User: The target is a carrier domain-containing protein from Corynebacterium maris, possibly just one domain of it. Its site is a mostly helical surface with some loop residues, and the starting design is a 69-residue minibinder.

Target sequence: MADQLAAKLQQEEQVDSPTTTLGRIGEIVEKATGVESEQVTAGTSPSDLGVDSLSMIEITVRCEEAFGVRLDDATVLGFSTVGEFADYLDEHAAAEA

Starting binder: SPFFPLTPKFFRIAKEAVRELLEVLENFPKEERKEAAKEILEIKKEQLPEEDRPILDEILKEFVERNKN

How does the binder sit on the site?

Expert: Its first helix lies across the target's Ile57, Thr60 and Val61, while its opening loop and third helix reach the area around the target's Ser53 and Leu54. All structures and binding effects here are computed, not measured.

User: Which better describes the E58Y variant, edited in the binder's third helix: a stronger binder than the starting design, or a weaker one?

Expert: A stronger binder, as predicted. The binder's Glu58 has no steady target contact, whereas Tyr58 grazes the target's Leu54. An aromatic ring may suit that hydrophobic neighbor better than a carboxylate, though the contact is light. This variant becomes the running best.

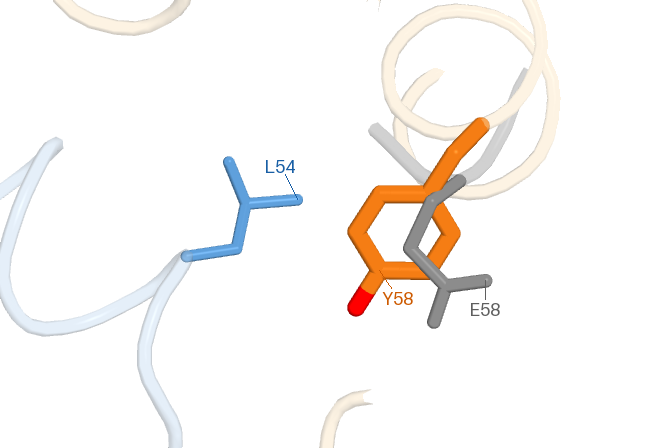
E58Y beside the target's Leu54, with the old side chain in gray, the new one in orange and target residues in blue. Here and below, any dashes link polar atoms that lie close in one sampled model; the description keeps to bonds found in a majority of the models.

User: Statement: F3A, in the opening loop, would impair recognition of the target. True?

Expert: Not true; predicted recognition stays steady. Neither Phe3 nor Ala3 keeps a lasting contact with the target, so the ring seems dispensable. The running best stands.

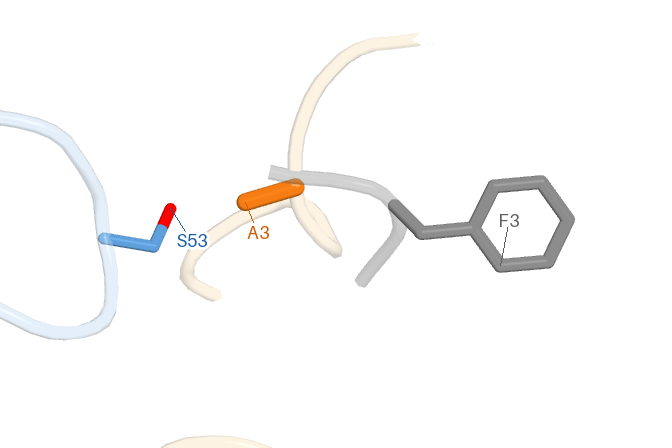
F3A, shown with the target's Ser53.

User: Would L25E, in the first helix, make the binder better?

Expert: Probably not; predicted binding looks unchanged. Leu25 only brushes the target's Arg62, and Glu25 forms no steady salt bridge in its place. Elsewhere, the binder loses some packing on Ile57 and a hydrogen bond to Ser53, but gains packing on the target's Asp52, Ser53 and Leu54. These shifts may cancel, and the edit is not kept.

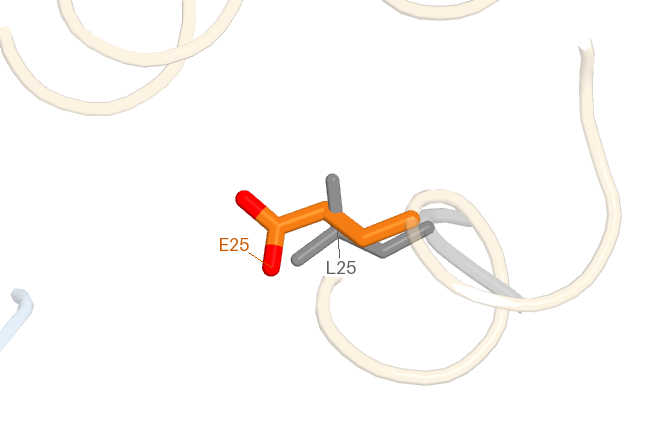
L25E, with the old binder laid onto the new pose and no target residue close enough to draw.

User: Is the I59V variant, edited in the third helix, a stronger binder than the running best, or a weaker one?

Expert: Neither; it is predicted to bind equivalently. Ile59 and Val59 both just skim the target's Leu54, so the missing carbon appears to matter little. Ile59 stays.

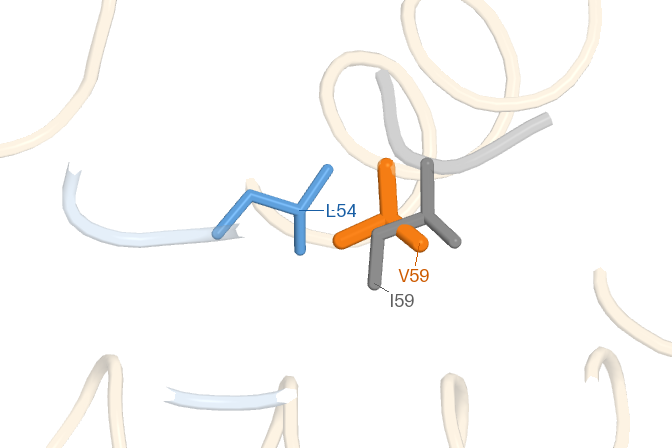
I59V near the target's Leu54.

User: Statement: V18R, in the first helix, would impair recognition. True?

Expert: True, predicted recognition is severely impaired. Val18 packs against the target's Ile57, Glu58 and Val61. Arg18 still meets Ile57 and Val61 and forms a salt bridge with Glu58, but it brings positive charge close to the target's Arg62. Repulsion and the bulk of a long side chain in a snug spot probably outweigh the bridge. Val18 stays.

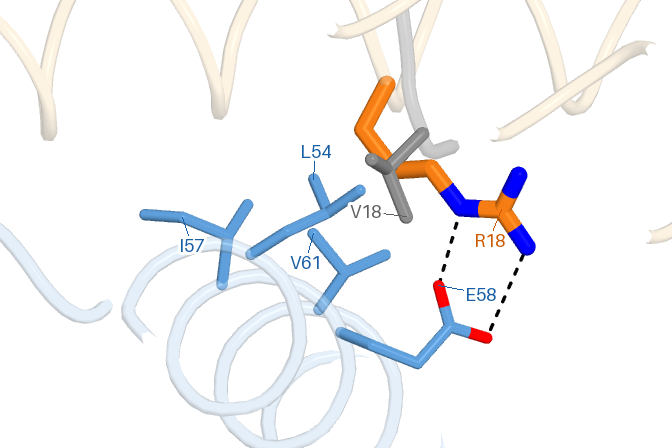
V18R among the target's Leu54, Ile57, Glu58 and Val61.

User: Would A14I, one helical turn earlier, make the binder better?

Expert: Probably not; predicted binding looks worse. Both Ala14 and Ile14 rest on the target's Ile57. With isoleucine, however, the binder's Phe4 loses its backbone hydrogen bond to Ser53, and its Phe11 leaves Thr60. The larger, branched side chain may wedge the surfaces apart, and it is not kept.

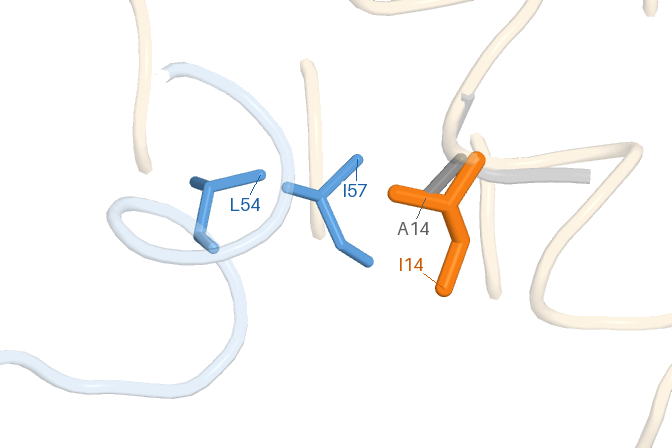
A14I with the target's Leu54 and Ile57.

User: Which better describes the I43R variant, edited in the second helix: stronger or weaker than the running best?

Expert: Neither; modelled binding is equivalent. Neither Ile43 nor Arg43 makes steady contact with the target, so the new charge has no evident partner there. The running best is unchanged.

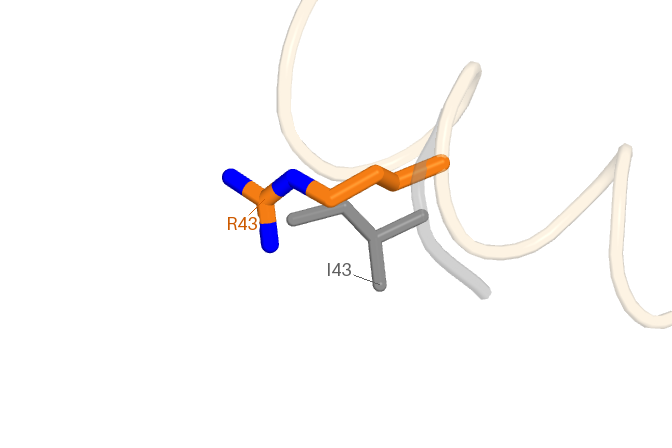
I43R, with no target residue near enough to be shown.

User: Statement: F11M, in the first helix, would impair recognition. True?

Expert: True, recognition is predicted to suffer. Phe11 spans the target's Ile57, Thr60, Leu71, Asp72, Asp73 and Val76. Met11 reaches Leu77 but gives up Leu71 and Asp72. Gains elsewhere, including a salt bridge from the binder's Lys15 to Asp73, do not make up the difference. A flexible chain probably fills this pocket less well than a flat ring, and Phe11 is retained.

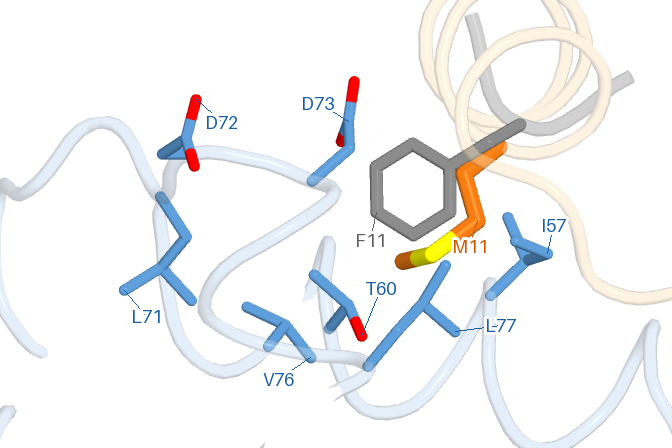
F11M amid the target's Ile57, Thr60, Leu71, Asp72, Asp73, Val76 and Leu77.

User: Would F4I, in the opening loop, make the binder better?

Expert: Probably not; computed binding looks unchanged. Phe4 hydrogen-bonds to the target's Ser53 through its backbone, which Ile4 does equally well. Farther off, the binder's Arg66 trades its salt bridge with the target's Glu58 for packing on Leu54. The edit is not carried forward.

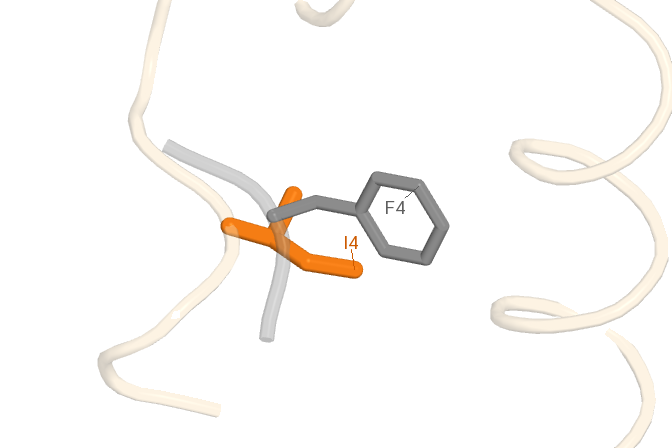
F4I, with no target residue within drawing range.

User: Is the K15W variant, edited in the first helix, stronger or weaker than the running best?

Expert: Neither; it is expected to bind equivalently. Lys15 packs against the target's Ile57, Val61 and Glu64, forms a salt bridge with Glu64 and hydrogen-bonds to the Leu71 backbone. Trp15 packs against Val61, Glu64 and Arg70 and hydrogen-bonds to Glu64. The binder's Arg19 also loses its bridge to Glu64, while its Ile59 settles onto Leu54. New packing may offset the lost charge pairs. Lys15 stays.

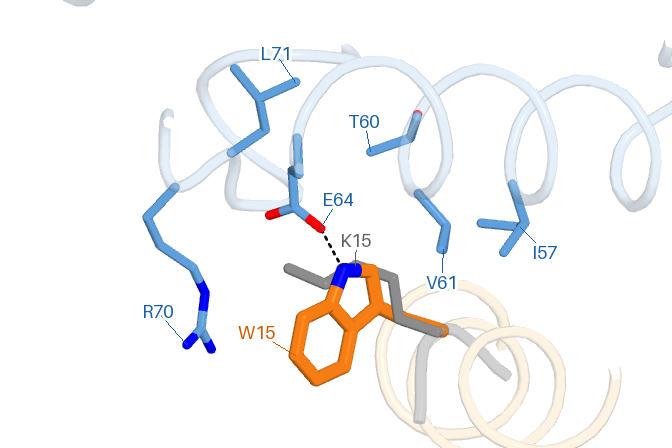
K15W with the target's Ile57, Thr60, Val61, Glu64, Arg70 and Leu71.

User: Statement: E62F, in the third helix, would impair recognition. True?

Expert: True, modelled recognition is impaired. Glu62 and Phe62 both pack against the target's Leu54, so the contacts do not explain the drop. A more hydrophobic side chain beside a leucine is no guarantee of a gain, and Glu62 remains.

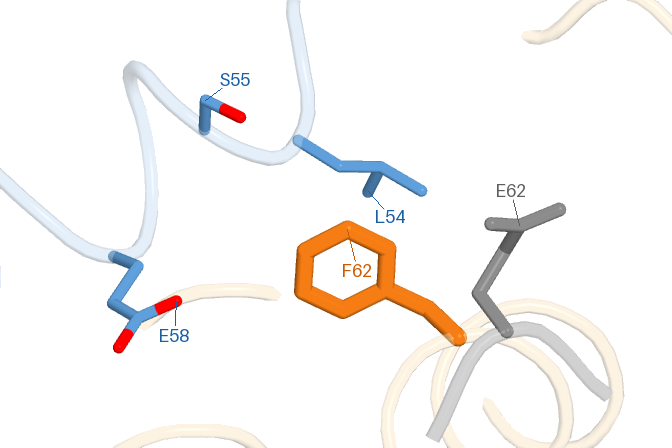
E62F near the target's Leu54, Ser55 and Glu58.

User: Would F11W make the binder better?

Expert: Probably not; predicted binding looks worse. Trp11 keeps the target's Ile57, Asp73 and Val76 but loses Phe11's contacts with Thr60, Leu71 and Asp72. The binder's Phe4 also loses its hydrogen bond to Ser53. The larger ring system touches less, suggesting that it cannot seat properly. Phe11 stays.

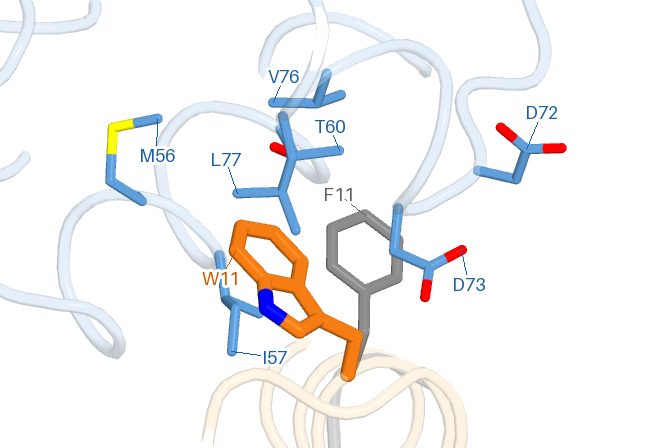
F11W with the target's Met56, Ile57, Thr60, Asp72, Asp73, Val76 and Leu77.

User: Which better describes the R66Y variant, edited in the third helix: stronger or weaker than the running best?

Expert: Neither; predicted binding is equivalent. Arg66 forms salt bridges with the target's Asp52 and Glu58, while Tyr66 has no steady contact. Those bridges may contribute little, as is common for charge pairs exposed to water. The edit is not kept.

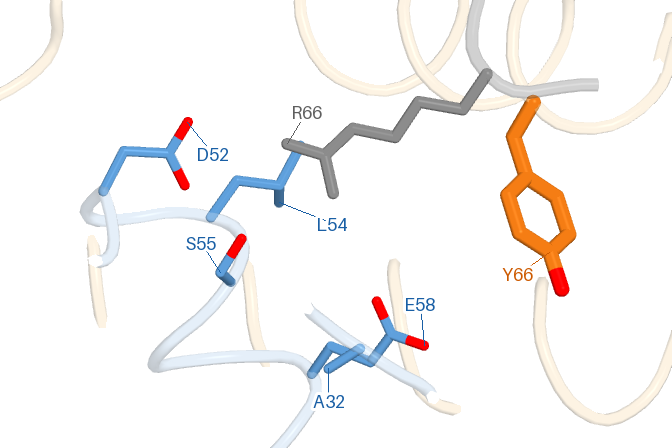
R66Y with the target's Ala32, Asp52, Leu54, Ser55 and Glu58.

User: Statement: F11D would impair recognition. True?

Expert: True, and the predicted loss is large. Of Phe11's packing contacts, Asp11 keeps only the target's Asp72. It hydrogen-bonds to the backbone of Asp73 but sits close to that residue's negative charge. The binder's loop also loosens, with Phe4 releasing Ser53 and Leu6 leaving Ile57 and Leu77. An underfilled pocket and charge repulsion are the likely causes. The running best stands.

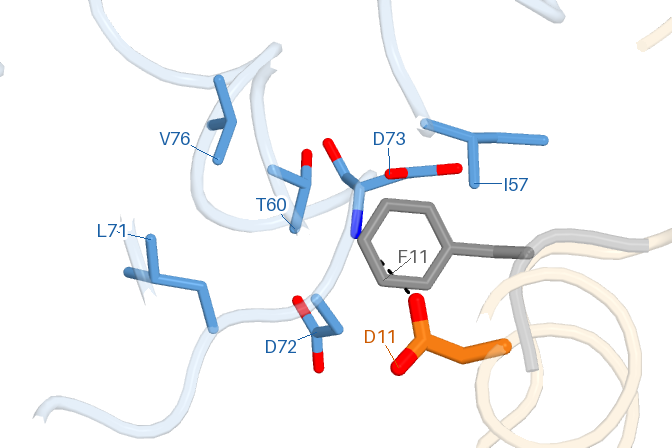
F11D among the target's Ile57, Thr60, Leu71, Asp72, Asp73 and Val76.

User: Would A17P, in the first helix, make the binder better?

Expert: Probably, yes; predicted binding improves. Neither Ala17 nor Pro17 has a steady target contact, so the effect seems indirect. The binder's Pro8 gains packing on Leu77, and its Arg12 gains packing and a salt bridge with Asp73. Meanwhile, its Lys15 and Val18 leave Val61, and its Arg66 loses the bridge to the target's Glu58. Proline often bends a helix and may shift this one favorably. This variant becomes the running best, carrying E58Y with it.

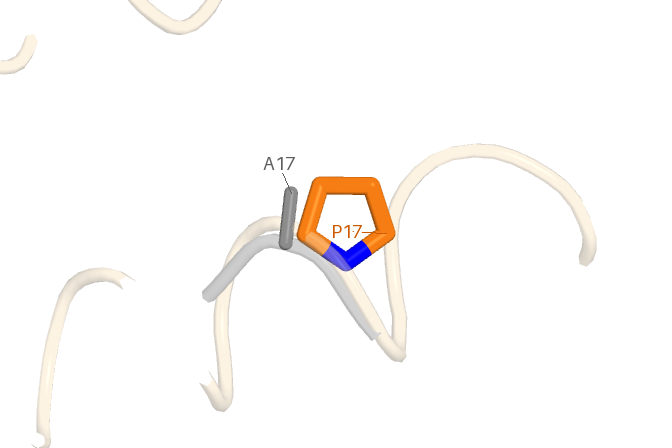
A17P, with no target residue close enough to appear.

User: Is the V18T variant a stronger binder than that running best, or a weaker one?

Expert: Neither; it is predicted to bind equivalently. Thr18 packs against the target's Ile57 and Glu58 just as Val18 does, and the binder's Phe10 and Ile59 gain packing on Leu54. Threonine is close to valine in shape, which may be why it is tolerated where arginine is not. Val18 is retained.

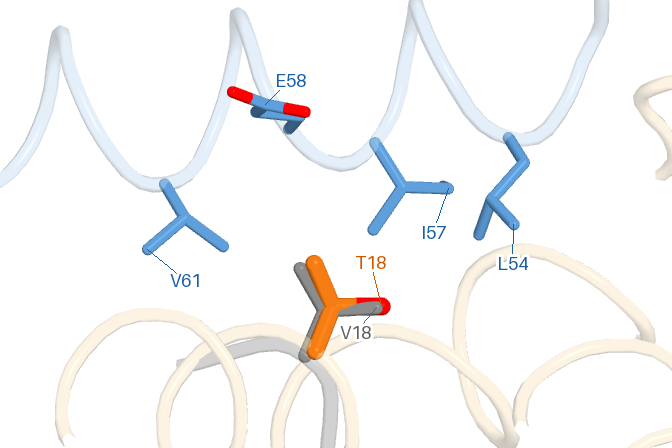
V18T with the target's Leu54, Ile57, Glu58 and Val61.

User: Which design is best overall?

Expert: The one carrying E58Y and A17P. It is predicted to bind far better than the starting design, with a confidently modelled interface, although neither new residue is among its main contacts.

Final binder: SPFFPLTPKFFRIAKEPVRELLEVLENFPKEERKEAAKEILEIKKEQLPEEDRPILDYILKEFVERNKN

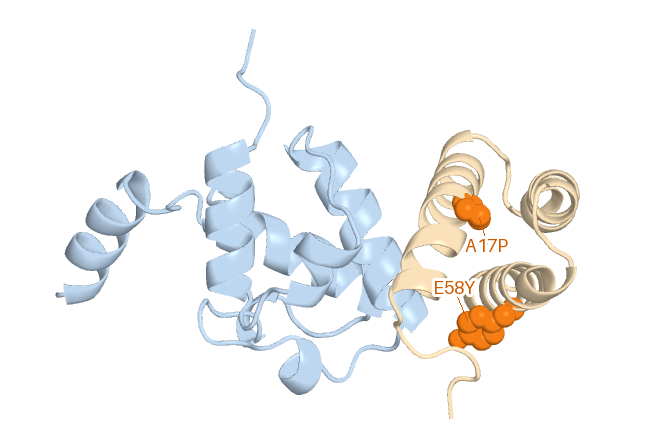
The whole final complex, with the target in pale blue, the binder in pale orange and the side chains that differ from the start as orange spheres.

User: What does this target want from a binder?

Expert: The predictions favor close, well-shaped packing around the target's Ile57, supplied by the binder's Leu6, Phe10, Phe11, Ala14 and Val18. Position 11 prefers phenylalanine, which also reaches Thr60 and Val76, over methionine, tryptophan and especially aspartate. Position 14 favors a small side chain, and position 18 a compact one such as valine or threonine. The binder's Pro8 and Leu22 extend the packing to the target's Leu77 and Arg62, respectively.

Around this core, the binder's Arg12, Lys15, Arg19 and Arg66 pair with acidic target residues, though positions 15 and 66 tolerate aromatic replacements. Position 4 contributes through its backbone. The predictions also favor tyrosine at binder position 58 and proline at 17, and they argue against extra bulk at 14, phenylalanine at 62, and charges that sit close to like charges on the target's Arg62 or Asp73.